# Editing an antibody Fv against nuclear transport factor 2

The target is nuclear transport factor 2 (nutf2) from Dictyostelium discoideum.

Target sequence: MQSVDPQVVGVGKQFVEHYYGIFDSNRAGLTQIYQQQTTLTWEGKFLSGADAIVKHIVELPFQQTNRKINSIDCQQTYQPGIMITVTGTLIIDGEAKNQLKFVQVFNLASNNGSFLLINDFFRLVLD

Starting heavy (HC) and light (LC) variable domains, each numbered sequentially: VH: EVQLVQSGAEVKKPGESLKISCKASGYSFTSYWINWVRQMPGKGLEWMGRIYPGDSDTNYAGKFKDQVTISADKSISTAYLQWSSLKASDTAMYYCARHSYDTSGYFDYWGQGTLVTVSS VL: DIQMTQSPSSLSASVGDRVTITCRASQDIRNYLNWYQQKPGKAPKLLIYDASNLETGVPSRFSGSGSGTDFTFTISSLQPEDIATYYCQQYKNLPYTFGQGTKVEIK

Structure prediction before any mutation:
Amino acid sequence: MQSVDPQVVGVGKQFVEHYYGIFDSNRAGLTQIYQQQTTLTWEGKFLSGADAIVKHIVELPFQQTNRKINSIDCQQTYQPGIMITVTGTLIIDGEAKNQLKFVQVFNLASNNGSFLLINDFFRLVLD
Amino acid sequence: EVQLVQSGAEVKKPGESLKISCKASGYSFTSYWINWVRQMPGKGLEWMGRIYPGDSDTNYAGKFKDQVTISADKSISTAYLQWSSLKASDTAMYYCARHSYDTSGYFDYWGQGTLVTVSS
Amino acid sequence: DIQMTQSPSSLSASVGDRVTITCRASQDIRNYLNWYQQKPGKAPKLLIYDASNLETGVPSRFSGSGSGTDFTFTISSLQPEDIATYYCQQYKNLPYTFGQGTKVEIK
Repeated sequence: MQSVDPQVVGVGKQFVEHYYGIFDSNRAGLTQIYQQQTTLTWEGKFLSGADAIVKHIVELPFQQTNRKINSIDCQQTYQPGIMITVTGTLIIDGEAKNQLKFVQVFNLASNNGSFLLINDFFRLVLD
Repeated sequence: EVQLVQSGAEVKKPGESLKISCKASGYSFTSYWINWVRQMPGKGLEWMGRIYPGDSDTNYAGKFKDQVTISADKSISTAYLQWSSLKASDTAMYYCARHSYDTSGYFDYWGQGTLVTVSS
Repeated sequence: DIQMTQSPSSLSASVGDRVTITCRASQDIRNYLNWYQQKPGKAPKLLIYDASNLETGVPSRFSGSGSGTDFTFTISSLQPEDIATYYCQQYKNLPYTFGQGTKVEIK
């Protein structure tokens, strides 16, 4: 019987909840998550390092976000670490009419009993 | 610690209105659907509907649509189940339950239940 | 609506026995099925999600299998604390629906 290790799934889901909890409440708090070695591709724009990444996110032209999560898929990687793919619907400024489908991919690297965010990809999913 | 704490038991007469509550704590209230589940005396579980407090999106099971109203007040992290006119057949235990974070459709935390008794 | 039929409605078994409960969906639900335990006077408790995944903290004597329309829940060695009613629940389509429950008792 083939399945992903429940511990890998648990860690990945916990990371996603934590990340979006900060993003959706106070984006400046993402300095807790992004590292100097982290890279982000946001809608095709490549950003490197925590300062550039957090600046980009804080300056996005909206005040509040929420999201309905559709799926979270996690797999252990060989480095080792955890690859996470998230799909869902982003709700901007509390408006049910302002819903945008998205996909986000996180790559976490194992580091001395914890995990660090190394790669991040965000895309709106257009029809 | 995630908790769902429901309002106390109710004894009502047919035709009366009622609003019962489910207060959530220990997690981001607006990020999870809250479900309502009915259990009639000696019977099984019936899903009644759910609300996403982030945007107040709701879904109802057909037999409960137009029979109850599900709502939420995100300022106090509370979901509600409401009847405008109770019937004796509404006598049951009512549970609130937190939906999984994604669409996997499981309920990982449940309130303690609110017993509603409707009799003359 | 997707109807969920559990079998048997009740059973009695001895401590240590293997217990099997089945759940049948009225249409294909892939693996979108969960199992709950409800002890008398208590709220239900999630045991298994997505047909076969054991929830955190649930003893390994509980297991689930199946896909499509036919699902099985198993207690490999029944314990006294397993006296409860067990429910399957599908989430393939709204409304979510539960089986009618299976009451498990000790002989």

All structures and binding outcomes here are computed predictions, not experimental measurements.

## Mutant 1

Problem: Is HC T30N with HC D55F a predicted upgrade on the starting design, our first reference?

Solution: No, a large predicted downgrade. In the reference, HC T30 hydrogen-bonds to target N66, while HC D55 forms a salt bridge with target K68 and rests against target I91. The mutant cannot be placed reliably on the target. Phenylalanine cannot pair with lysine's charge as aspartate does, which is a plausible cause, but the edits are not tested separately. Both are dropped.

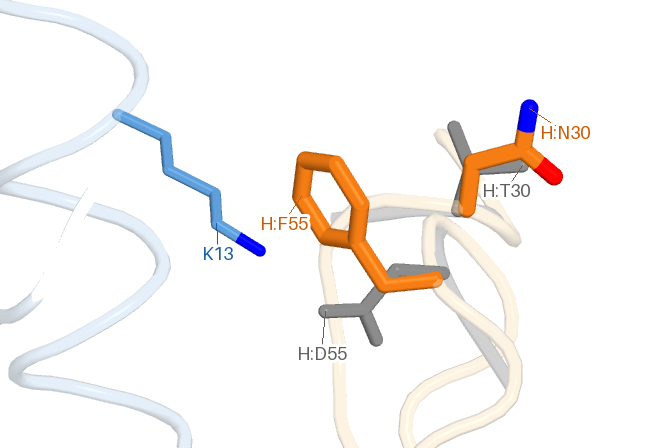
HC D55F and HC T30N with target K13, the reference overlaid on the mutant's pose; old side chains are gray, new ones orange and target residues blue. In every panel, a dashed line is a polar contact in that particular model; the discussion ignores those that don't recur across predictions.

## Mutant 2

Problem: With HC S31N and HC T103S, is the binder predicted to become less sticky toward the target?

Solution: No, it is predicted to be slightly stickier. HC S31 has no lasting contact, whereas the longer asparagine hydrogen-bonds to target N66 and the backbone of target R67. HC S103 keeps threonine's contacts with target N70, adding hydrogen bonds to that side chain and to the backbone of target I69. HC Y52 also settles against target N66. Either edit may help by pairing polar groups along this target strand. The mutant becomes the reference.

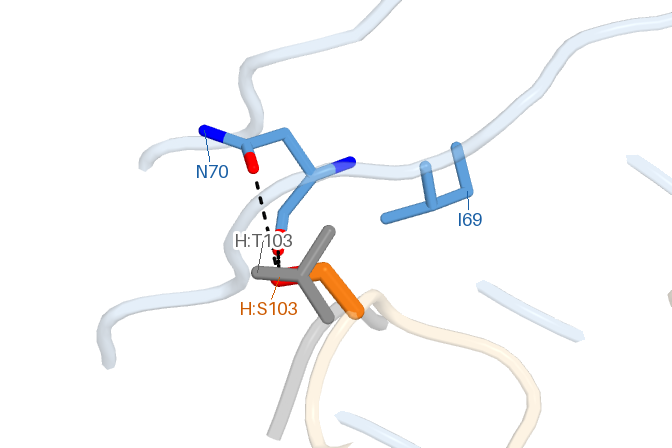
HC T103S with target I69 and N70.

## Mutant 3

Problem: Is HC D102N predicted to bind better than, worse than or the same as the reference?

Solution: Far worse, by prediction. HC D102 forms a salt bridge with target K13 and lies against target I69; with asparagine, no dependable binding arrangement emerges. Since this lone edit roughly preserves shape while removing charge, the negative charge appears important in this loop. The reference stands.

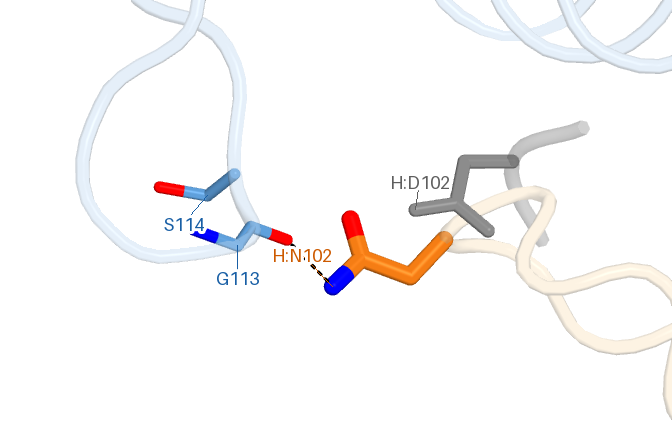
HC D102N with target G113 and S114, the reference overlaid on the mutant's pose.

## Mutant 4

Problem: Is HC N31S with LC N53Y a predicted upgrade?

Solution: Yes, a predicted upgrade. Restoring HC S31 gives up the hydrogen bonds to target N66 and R67, and HC Y52 leaves target N66. Meanwhile, LC Y53 reaches target S3, where asparagine had no stable partner, and HC Y32 gains packing against target E17. The reversion undoes part of a merely slight gain, and the tyrosine's broad ring may more than compensate, though its effect is not isolated. Both edits enter the reference.

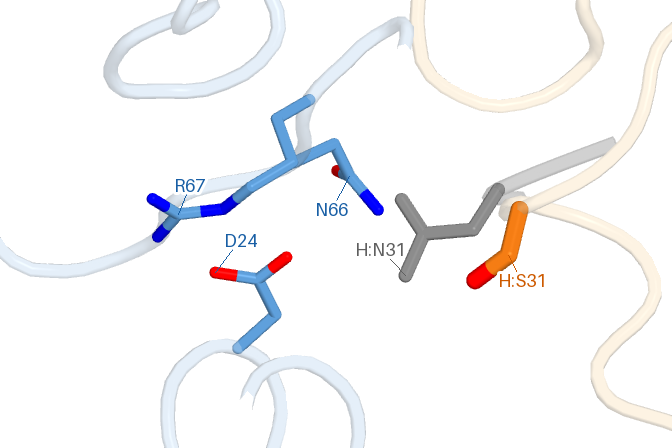
HC N31S with target D24, N66 and R67.

## Mutant 5

Problem: With HC S104Y and LC Y53N, is the binder expected to become less sticky?

Solution: Yes, it is expected to be far less sticky. HC S104 has no regular target partner, and LC Y53 touches target S3. The mutant's placement is too uncertain for contacts to explain the loss. Earlier references tolerate LC N53, so suspicion falls on tyrosine at HC 104 within this particular loop sequence. Neither edit is kept.

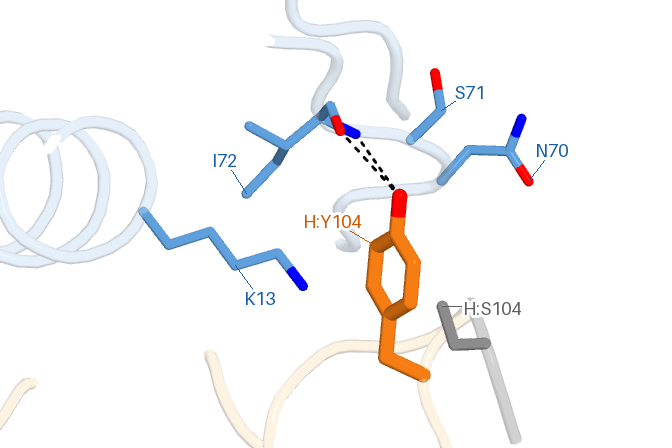
HC S104Y with target K13, N70, S71 and I72.

## Mutant 6

Problem: Do HC S28R and HC S31N make predicted binding better, worse or the same?

Solution: Predicted binding is worse. Neither serine engages the target consistently. HC R28 lies against target D24 and hydrogen-bonds to the backbones of target D24 and T65, while HC N31 bonds to target D24, N66 and the R67 backbone. However, packing disappears between HC Y32 and target E17, HC W33 and target K68, and HC D102 and target I69. The new polar contacts may come at the cost of fit elsewhere. The reference is unchanged.

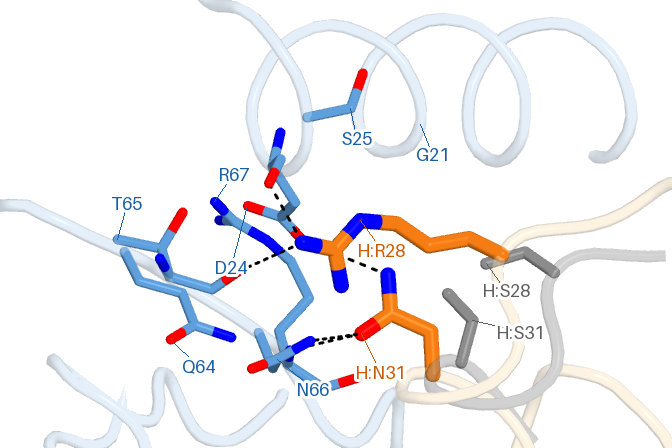
HC S28R and HC S31N with target G21, D24, S25, Q64, T65, N66 and R67.

## Mutant 7

Problem: Is HC S28R with LC Y53N a predicted upgrade?

Solution: Yes, a slight predicted upgrade. HC R28 just grazes target G21 and S25, where serine had no lasting contact, and LC N53 gives up tyrosine's contact with target S3. These contacts do not readily explain the gain. Both edits are carried forward.

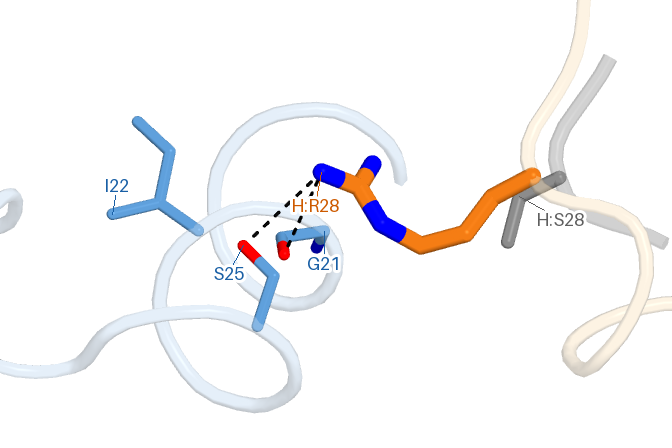
HC S28R with target G21, I22 and S25.

## Mutant 8

Problem: With HC S100Y, HC Y101D, HC S104W and LC N53Y, does the modelled binder become less sticky?

Solution: No, it is modelled as stickier, and its pose shifts. Previously, HC Y101 covered target E17, I69 and I72, while the other edited positions had no firm contacts. Now HC Y100 meets target E17 and I69. HC W104 spreads across target K13, V16, E17, I69 and I72, hydrogen-bonding to the K13 backbone. HC D101 sits against target K68 and I69 and bonds to the latter's backbone, and LC Y53 reaches target Q7 and G10.

HC D102 loses its salt bridge to target K13, and HC S103 its backbone pairing with target I69 and N70. Wider aromatic coverage of the nonpolar surface between helix and strand plausibly outweighs these losses, although no single edit can claim the credit. All four enter the reference.

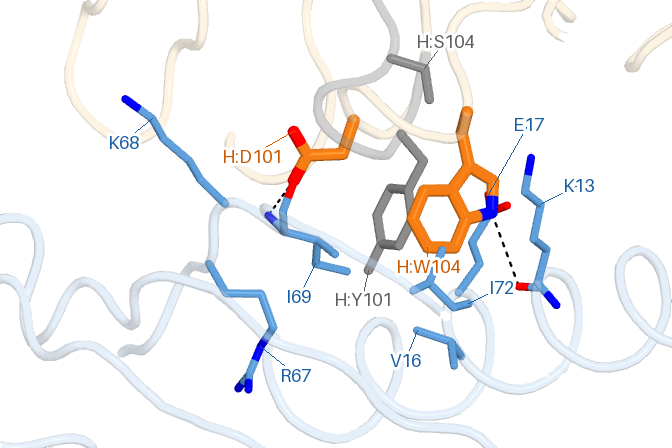
HC Y101D and HC S104W with target K13, V16, E17, R67, K68, I69 and I72.

## Mutant 9

Problem: Is the mutant with LC D50Y and LC Y53N better, worse or the same in predicted binding?

Solution: Slightly worse, by prediction. LC D50 forms a salt bridge with target K13, whereas tyrosine finds no stable partner. LC N53 touches target P6 in place of the ring's contacts with target Q7 and G10. Lost charge pairing or reduced packing could contribute. Both edits are discarded.

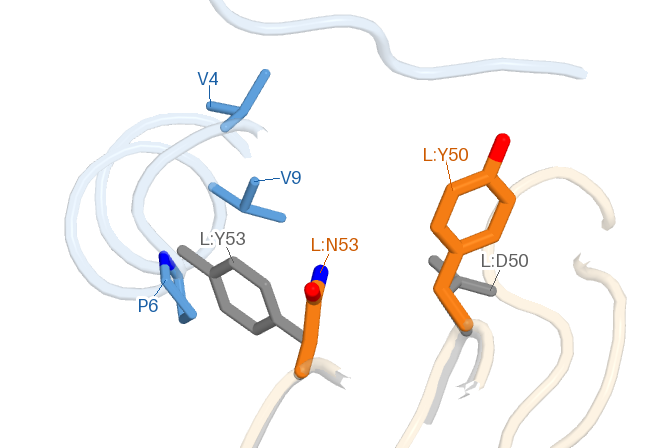
LC Y53N and LC D50Y with target V4, P6 and V9, the reference overlaid on the mutant's pose.

## Mutant 10

Problem: Is HC S31N with HC W104T a predicted upgrade?

Solution: No, a predicted downgrade. HC N31 turns serine's glancing contacts with target D24 and N66 into hydrogen bonds. But HC T104 only brushes target K13, leaving the rest of tryptophan's broad patch. The smaller side chain probably sacrifices more than the new bonds supply. The reference stays.

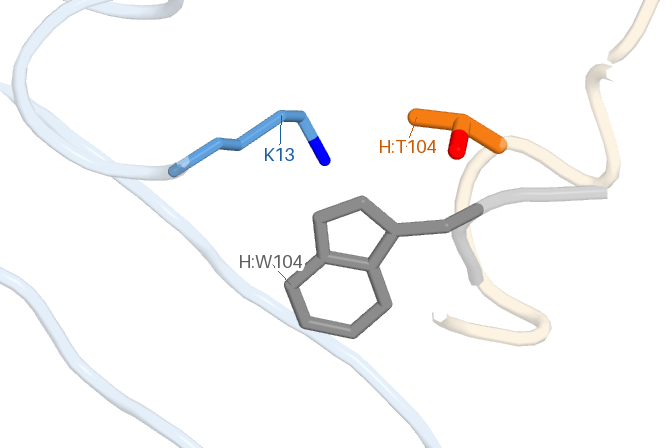
HC W104T with target K13, the reference overlaid on the mutant's pose.

## Mutant 11

Problem: With HC S31N and HC W104S, is the binder predicted to become less sticky?

Solution: Yes, less sticky in the prediction. HC N31 again bonds to target D24 and N66, and also to the target R67 backbone. HC S104 hydrogen-bonds to target K13 but loses tryptophan's packing, and HC D101 loses its bond to the target I69 backbone. This again suggests that a small polar group cannot replace the large ring, though both tests include HC S31N. Neither edit is retained.

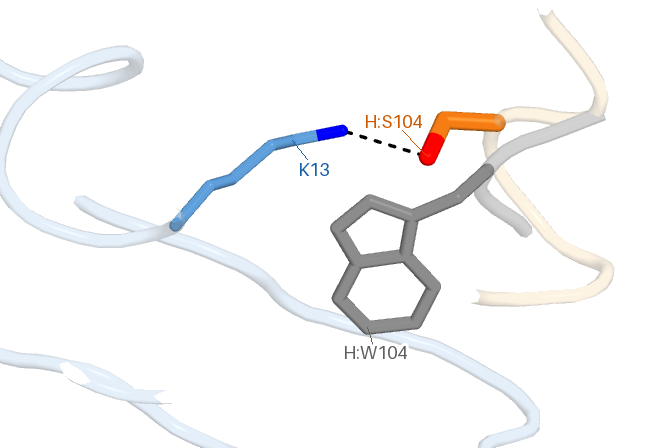
HC W104S with target K13, the reference overlaid on the mutant's pose.

## Mutant 12

Problem: Do HC S31N, LC D50Y and LC E55Q make computed binding better, worse or the same?

Solution: Computed binding is better. Where serine only skimmed target D24 and N66, HC N31 hydrogen-bonds to N66 and the target Y20 backbone. HC Y52 gains packing against target R67 and I91. LC D50Y removes the salt bridge to target K13, and LC 55 has no persistent contact before or after.

The individual contributions are unresolved, but that salt bridge appears dispensable here. Success with HC N31 also strengthens the inference that losing HC W104 hurt the previous two mutants. All three edits join the reference.

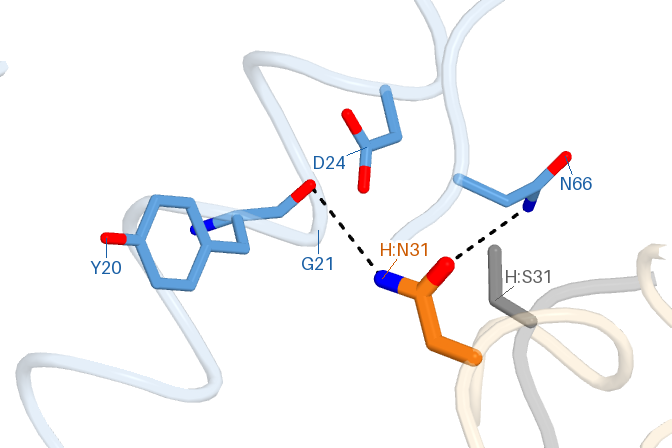
HC S31N with target Y20, G21, D24 and N66.

## Mutant 13

Problem: Is HC D108E a predicted upgrade?

Solution: No, more of a predicted sidegrade. HC D108 sits near the similarly negative target E17. Glutamate avoids that encounter, and HC R98 gains a salt bridge to target E17. However, HC Y106 loses packing against target K13, and HC N31 its bond to target Y20. Gains and losses may roughly cancel. The reference keeps aspartate.

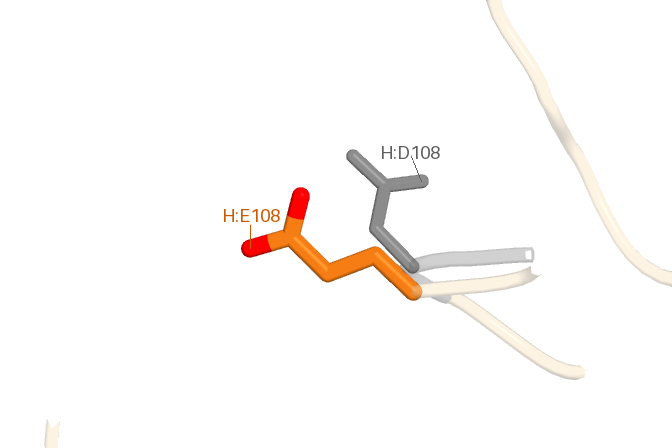
HC D108E, with no target residue near enough to draw.

## Mutant 14

Problem: With HC D102E, is the binder expected to become less sticky?

Solution: No, it is expected to be stickier. Both residues pair their backbone with target I69 and N70 and rest against N70, so the contacts do not explain the improvement. Unlike the earlier asparagine, glutamate preserves the negative charge, and its extra length may place that charge more comfortably. The edit is kept.

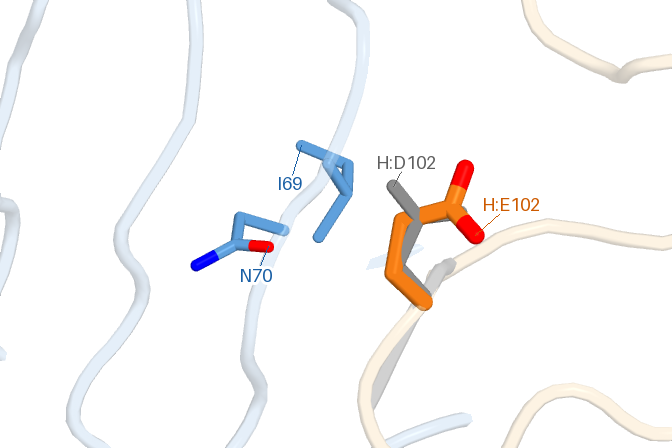
HC D102E with target I69 and N70.

## The resulting design

Mutant 14 is the overall best, with a confidently modelled interface and far better predicted binding than the start. It carries HC S28R, S31N, S100Y, Y101D, D102E, T103S and S104W, plus LC D50Y, N53Y and E55Q.

Final sequences: VH: EVQLVQSGAEVKKPGESLKISCKASGYRFTNYWINWVRQMPGKGLEWMGRIYPGDSDTNYAGKFKDQVTISADKSISTAYLQWSSLKASDTAMYYCARHYDESWGYFDYWGQGTLVTVSS VL: DIQMTQSPSSLSASVGDRVTITCRASQDIRNYLNWYQQKPGKAPKLLIYYASYLQTGVPSRFSGSGSGTDFTFTISSLQPEDIATYYCQQYKNLPYTFGQGTKVEIK

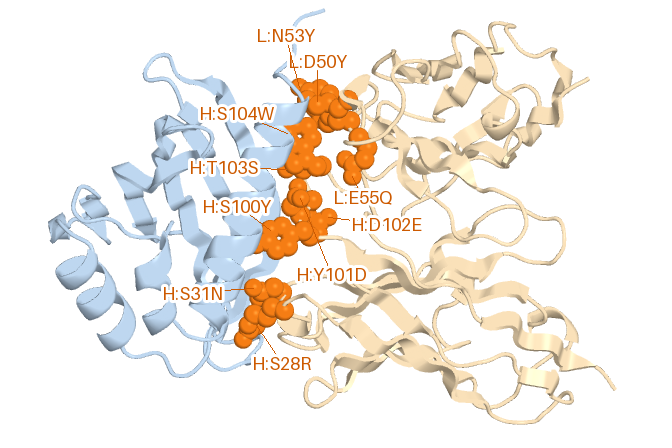
The whole final complex, with the target pale blue, the binder pale orange and side chains that differ from the start as orange spheres.

## What this target wants from a binder

The predictions favor an aromatic, acidic third HC loop. In the final model, HC Y100 covers target K13, V16, E17, I69 and I72, while HC W104 now meets target V9 and the I72 backbone. HC D101 pairs with target K13, and HC E102 and the small HC S103 align their backbones with the target strand around N70.

The favored designs also surround target K68 with the rings of HC W33 and Y52 and the acids HC D55 and D57. HC Y32 engages target E17, and the polar HC R28, T30 and N31 bond around target D24 and N66. LC Y53 adds packing near the target's N-terminus. The benefits of HC R28, HC N31 and LC Y53 are less certain, since each is tested only alongside other edits.

The predictions argue against neutralizing HC 102 and, more tentatively, against putting phenylalanine at HC 55, shrinking HC W104 in the remodelled loop or placing tyrosine there in the earlier loop. They favor extra hydrogen bonds mainly when the central aromatic packing survives.